A minibinder for a YbaB/EbfC family protein from Gordonia

A phenylalanine, set among leucines, valines and methionines, was the landmark of a largely helical site on the target, a YbaB/EbfC family DNA-binding protein from Gordonia. A 67-residue minibinder lay against this site, and single substitutions were tried on it one after another. All the structures here were predicted, and every effect on binding was a computed judgment of the modelled interface rather than a measurement.

Target sequence: MSVMDEVQRTAERQLDMLEDVQRKLGTLTVQETGDDGRVTVDVDVSGAMIGLRLSAGAGNGRPAALADAIVRTAVRAATRVFTERAEIMSEFVAQFTELTGESLEPDSESVRPTFREPETEGES

Starting binder: MVEEARRLFEEMLERGPTDESFLEVVSTVPGYILIALGRGEFDAARRMLELKIEYSPKAGEALRRNS

That phenylalanine was target F96, which met I33 and L34 from the binder's second helix and L49 from its third. The early part of the second helix covered target V3, M4 and V7, while the third ran along target A11, L15, L18 and Q22. Each trial was built on and compared with the best design so far, called the reference.

Trial 1 made L63I in the binder's third helix, which produced tighter predicted binding than the starting design. Leucine and isoleucine both rested against target M4, and binder F22 gained a contact with target V3. Moving the side-chain branch nearer the backbone may have improved the fit at this nonpolar end of the site. L63I was carried forward.

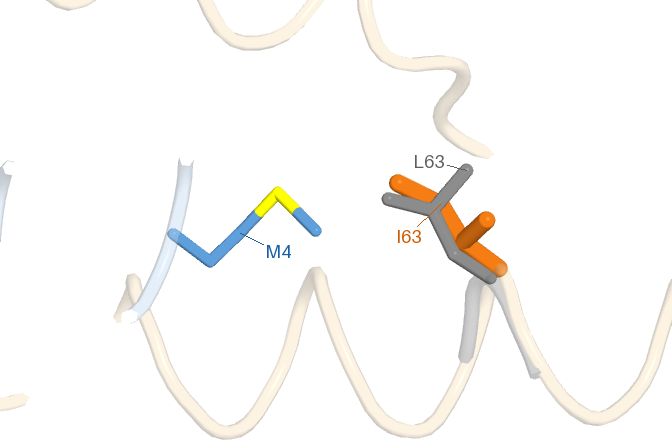
Binder L63I beside target M4, with the old side chain in gray, the new one in orange and the target's residues in blue. Here and below, any dashes link polar atoms that lie close in one sampled model; the text counts only contacts that most of the models share.

Trial 2 evaluated E50K in the third helix, and the prediction was strongly unfavorable. Glutamate had only grazed target L15, whereas lysine lay against it. However, the binder moved, and although its third helix gained contacts, its F22 left target V3, M4 and V7. Losing that hydrophobic packing probably outweighed the gains, but the contacts did not reveal why reversing the charge moved the binder.

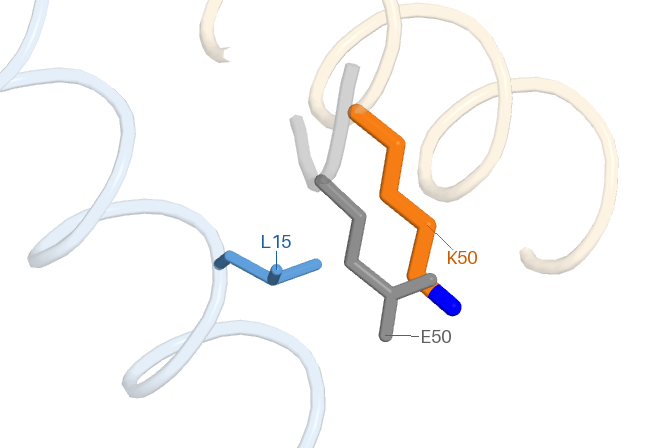
Binder E50K beside target L15.

In trial 3, A45R in the third helix seemed to diminish predicted affinity sharply. Alanine had sat just within reach of target L18. With arginine, the binder could not be placed reliably, so there were no new contacts to interpret. A long, charged side chain plausibly had neither room nor enough water in this nonpolar spot.

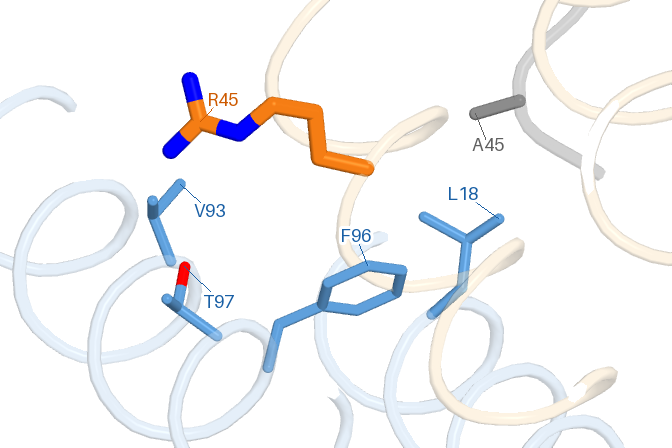
Binder A45R laid onto the earlier design's pose, with target L18, V93, F96 and T97.

Trial 4 made L23I in the second helix, and put simply, the binder was predicted to stick far less tightly. Leucine had leaned on target V3, but isoleucine found no lasting partner. The binder shifted, its F22 losing target M4 and V7 and its V26 losing target V7. The same exchange had helped at binder position 63, which suggests that local shape mattered beyond hydrophobicity.

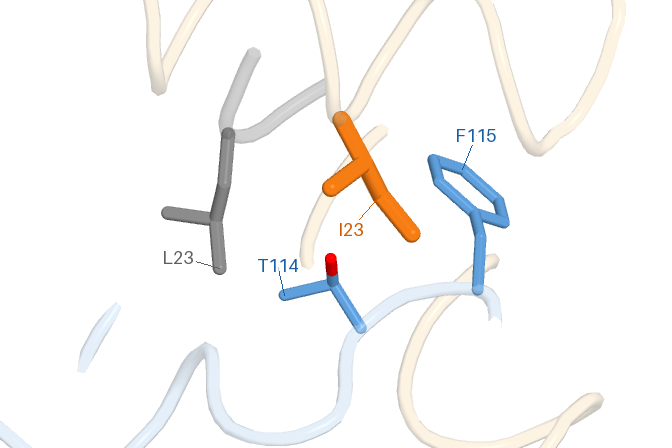
Binder L23I with target T114 and F115, the old binder laid onto the new pose.

For trial 5's I33E variant, altered in the second helix, computed affinity fell steeply relative to the reference. Glutamate still reached target F96, as isoleucine had, but the binder repositioned, and its F22 and L23 both lost target V3. A carboxylate is costly to strip of water, and a phenyl ring offers little in return, so this contact was probably preserved in distance only.

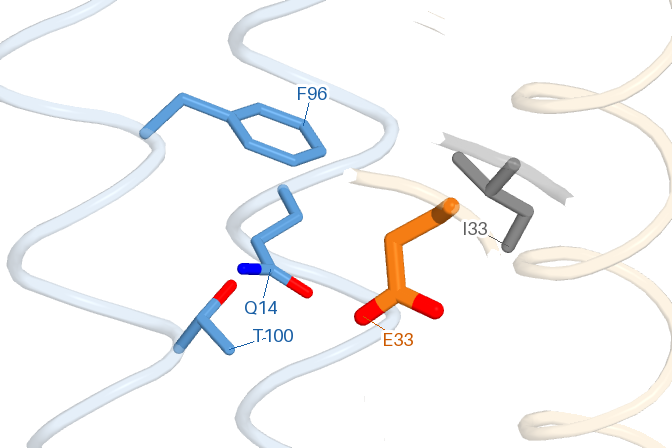
Binder I33E with target Q14, F96 and T100.

Trial 6 introduced L34M in the second helix, which produced predicted binding about equivalent to the reference. Leucine had brushed target V93, F96 and T97, and the longer methionine settled against them more fully. The cost of ordering a flexible side chain may have cancelled the benefit of closer packing. Leucine stayed.

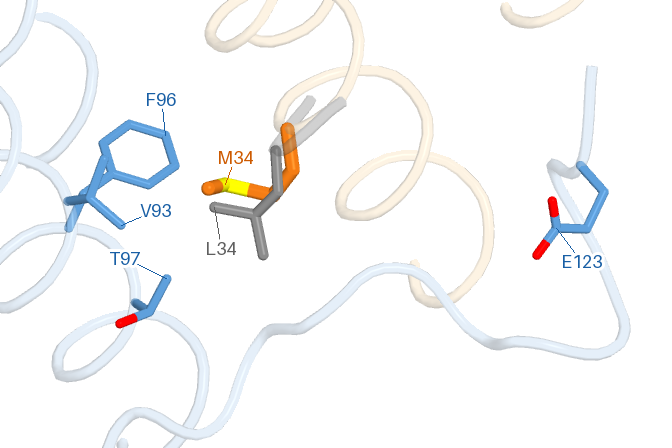
Binder L34M with target V93, F96 and T97.

Trial 7 assessed P30R in the second helix, and the computed verdict was favorable. Proline and arginine both lay against target T100, so the contacts did not explain the gain. One possibility is that removing proline, which lacks the backbone NH for a helical hydrogen bond, suited the helix. P30R joined L63I in the reference.

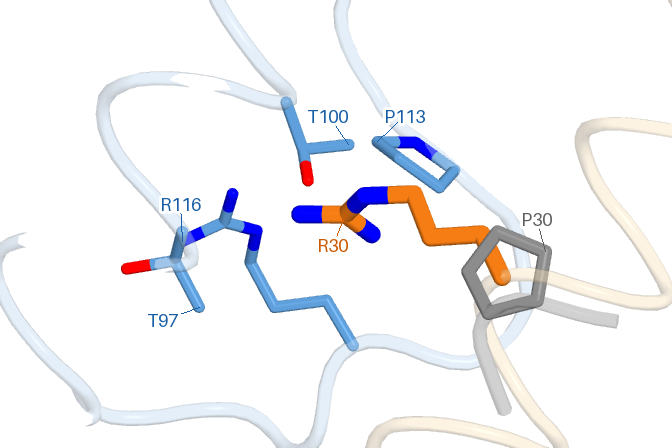
Binder P30R with target T97, T100, P113 and R116.

In trial 8, S56W in the third helix appeared to reduce modelled affinity greatly. Serine had fitted against target M4 and Q8. Tryptophan touched target M4 and V7 and hydrogen bonded to the M4 backbone, but the binder was displaced. Its V26, K52 and I63 lost target V7, A11 and M4, respectively. The bulky indole probably acted as a wedge, making its own contacts at the expense of others.

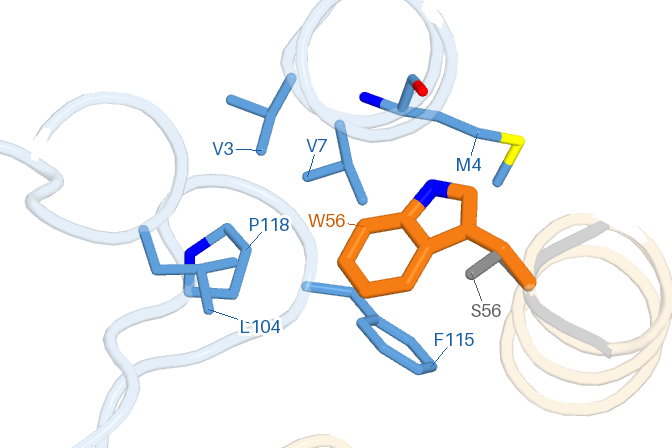
Binder S56W with target residues including V3, M4 and V7, the old binder laid onto the new pose.

Trial 9 made F42L near the start of the third helix, and in short, the binder was expected to stick about as before. Phenylalanine had spanned target L18, Q22, L25 and M89, and leucine retained all but L25. A smaller nonpolar side chain apparently did most of the same job. The reference kept phenylalanine.

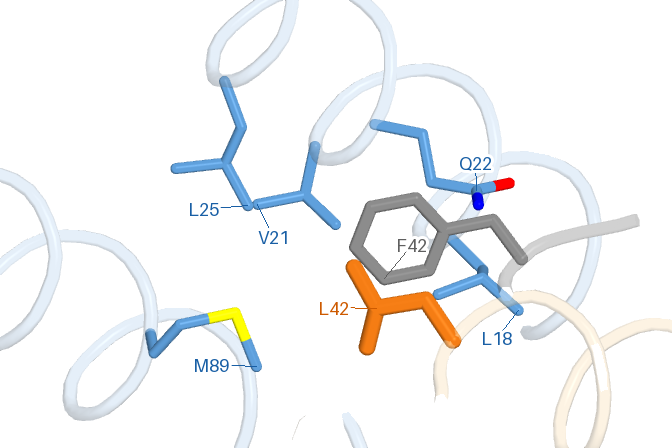
Binder F42L with target L18, V21, Q22, L25 and M89.

For trial 10's L37F variant, altered late in the second helix, predicted affinity rose relative to the reference. Leucine had touched target F92 and F96, whereas phenylalanine reached into a hydrophobic pocket lined by target L18, V21, M89, F92 and V93. The broad, rigid ring seems to have filled space that leucine could not.

The binder also resettled. Its R30 gained packing with target F96 and a salt bridge to target E102, its L34 engaged target V93, and its L49 gave up target F96. L37F was carried forward with P30R and L63I.

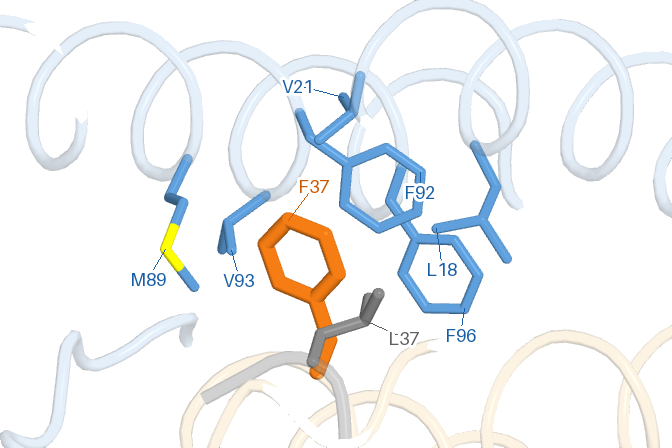
Binder L37F with target L18, V21, M89, F92, V93 and F96.

Trial 11 made Y32F in the second helix, which gave much the same computed binding as the reference. Neither ring consistently touched the target, so the tyrosine hydroxyl probably had little role at the interface. Elsewhere, binder D19 lost target V3 and binder R46 lost its hydrogen bond to target Q22, with no evident penalty. Tyrosine was retained.

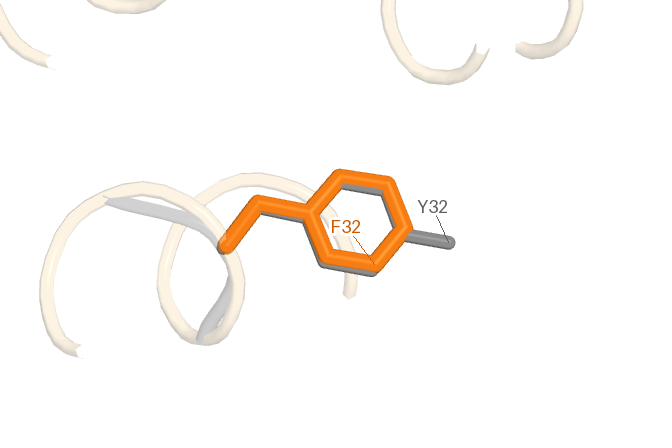
Binder Y32F, with the old binder laid onto the new pose and no target residue near enough to draw.

Trial 12 evaluated G38A in the second helix, and the prediction was neutral. Glycine and alanine each only skimmed target M89, so the added methyl group seemed to find little to do. The salt bridge between binder R30 and target E102 disappeared, suggesting that it was dispensable. The reference was unchanged.

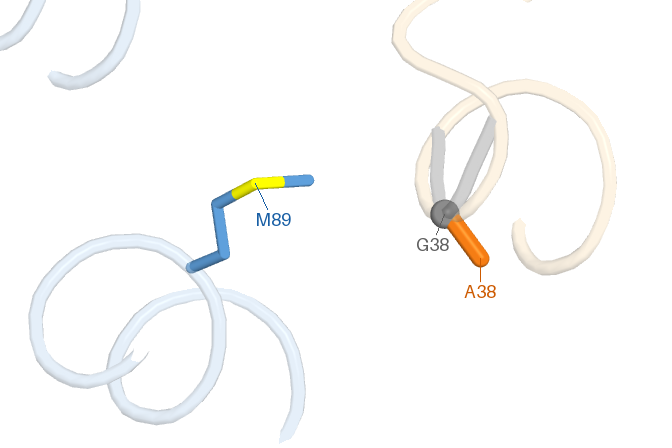
Binder G38A beside target M89, the old binder laid onto the new pose.

In trial 13, L49Y in the third helix seemed to lower predicted affinity. Tyrosine kept leucine's contacts with target A11, Q14 and L15 and extended to target L18 and F92. Yet the binder shifted, separating its D19, R30 and R46 from target V3, E102 and Q22, respectively. The larger ring and its polar hydroxyl may have fitted poorly in a mostly nonpolar space suited to leucine.

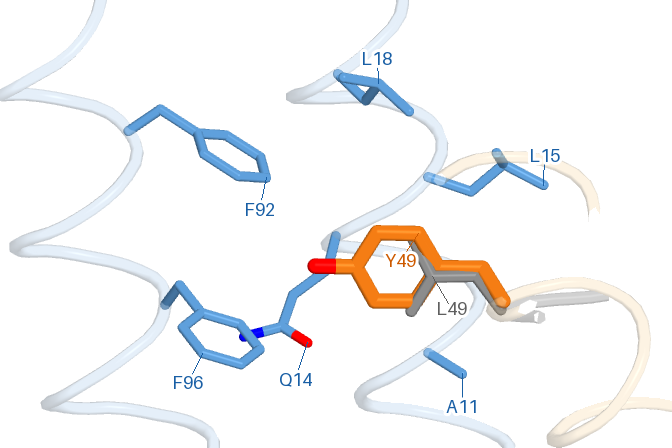
Binder L49Y with target A11, Q14, L15, L18, F92 and F96.

Trial 14 made S27A in the second helix, and put plainly, the binder was predicted to hold on about as tightly as before. Serine had no regular partner on the target, and alanine came only marginally close to target F115, as might be expected of a peripheral position. The binder moved and its R30 again lost the salt bridge to target E102. Serine stayed.

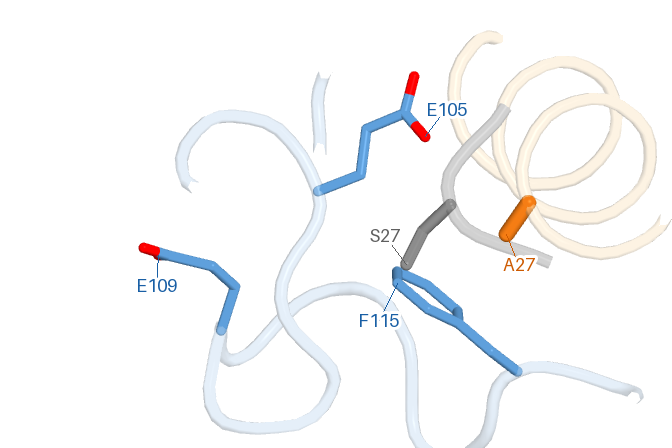
Binder S27A with target E105, E109 and F115.

For trial 15's D19H variant, altered early in the second helix, modelled affinity stayed roughly level with the reference. Aspartate had touched target V3, and histidine added target M4. Meanwhile, binder R30 and R46 lost their polar links to target E102 and Q22. These changes may have offset each other, or each may have mattered little. D19H was not kept.

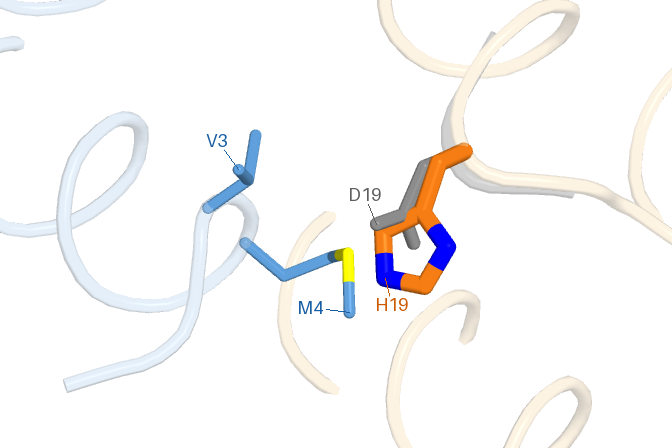
Binder D19H with target V3 and M4, the old binder laid onto the new pose.

Trial 16 introduced F37M in the second helix, which produced looser predicted binding than the reference. Methionine gave up target L18, V21, M89 and V93 and touched only target F92 and F96, just as leucine once had. The binder shifted, and the contact changes that had accompanied L37F were reversed. Since both nonaromatic side chains behaved alike, the ring was the likely basis of the better fit. Phenylalanine remained.

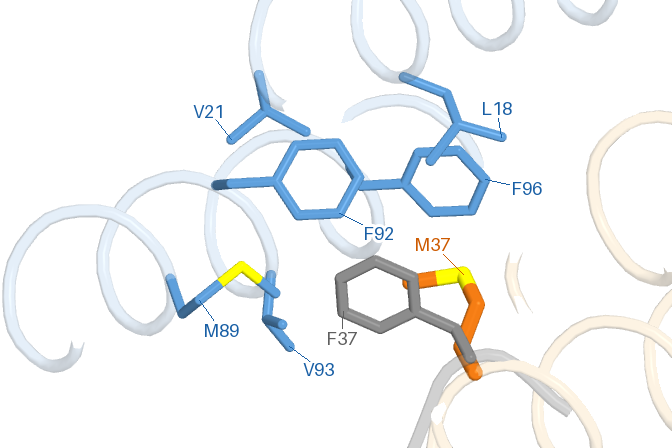
Binder F37M with target L18, V21, M89, F92, V93 and F96.

Trial 17 assessed L49A in the third helix, and the computed verdict was unfavorable. Alanine kept target L15 but no longer reached target A11 or Q14. Binder A45 and R46 picked up target L18, while binder F42 lost it and binder L34 lost target V93. Shortening the side chain probably left a gap. Taken with L49Y, this suggested a space best filled by a medium-sized nonpolar residue.

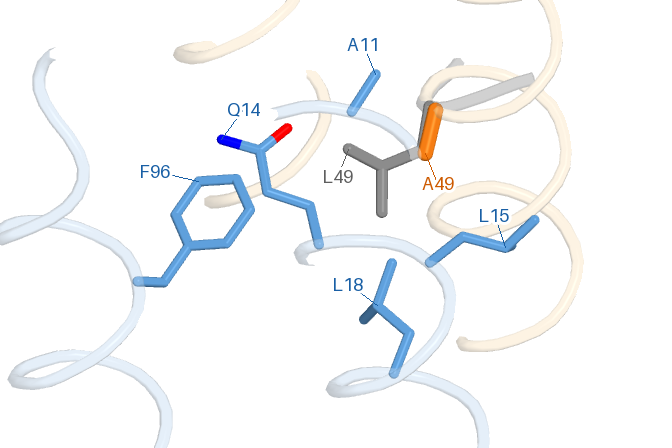
Binder L49A with target A11, Q14, L15, L18 and F96.

In trial 18, A45F in the third helix appeared to diminish predicted affinity severely. Where alanine had scarcely met target L18, phenylalanine pressed against target L18, F92 and F96. The binder shifted, and its F37, R30 and L34 lost target L18, F96 and V93, respectively. The new ring probably competed with binder F37 for the same pocket. Arginine and phenylalanine differ greatly in chemistry, so bulk was the simplest shared explanation at this position.

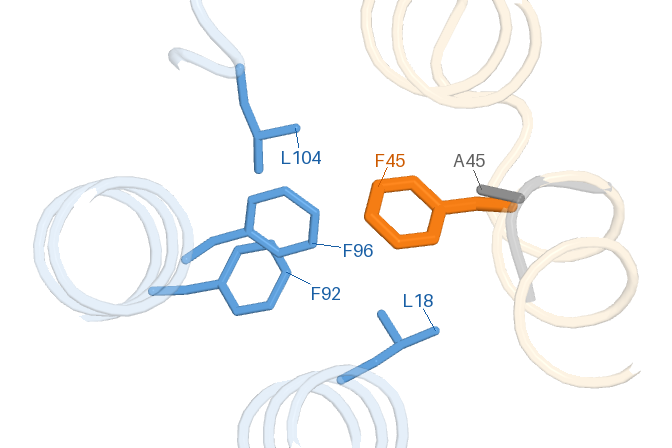
Binder A45F with target L18, F92, F96 and L104, the old binder laid onto the new pose.

The best design overall was the one from trial 10, carrying P30R, L37F and L63I. It was predicted to bind far better than the starting design, and its interface was modelled with confidence.

Final binder: MVEEARRLFEEMLERGPTDESFLEVVSTVRGYILIAFGRGEFDAARRMLELKIEYSPKAGEAIRRNS

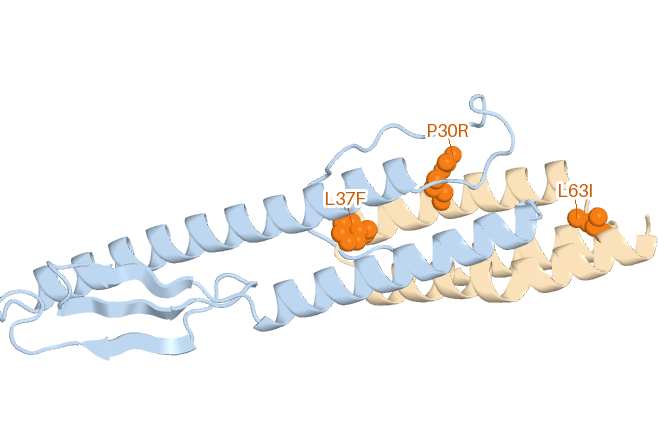
The final complex, with the target in pale blue, the binder in pale orange and the side chains that differ from the start as orange spheres.

The predictions favored a binder with closely fitted nonpolar side chains at both ends of the site. At one end, they preferred phenylalanine to leucine or methionine at binder position 37, in the pocket around target L18, V21, M89, F92 and V93. Nearby, they favored nonpolar isoleucine at binder position 33 against target F96, a small alanine at binder position 45, and a medium-sized leucine at binder position 49. Binder position 34 accepted leucine or methionine, and position 42 phenylalanine or leucine.

At the other end, the predictions favored keeping binder F22, L23 and V26 on the patch formed by target V3, M4 and V7, with isoleucine at binder position 63 and a small residue at 56. They also preferred arginine to proline at binder position 30, although its salt bridge could be lost with little predicted effect. The binder changes to avoid were bulk at 45 or 56, tyrosine or alanine at 49, glutamate at 33, lysine at 50 and isoleucine at 23. Extra contacts at one position often brought no predicted gain when they disturbed packing elsewhere.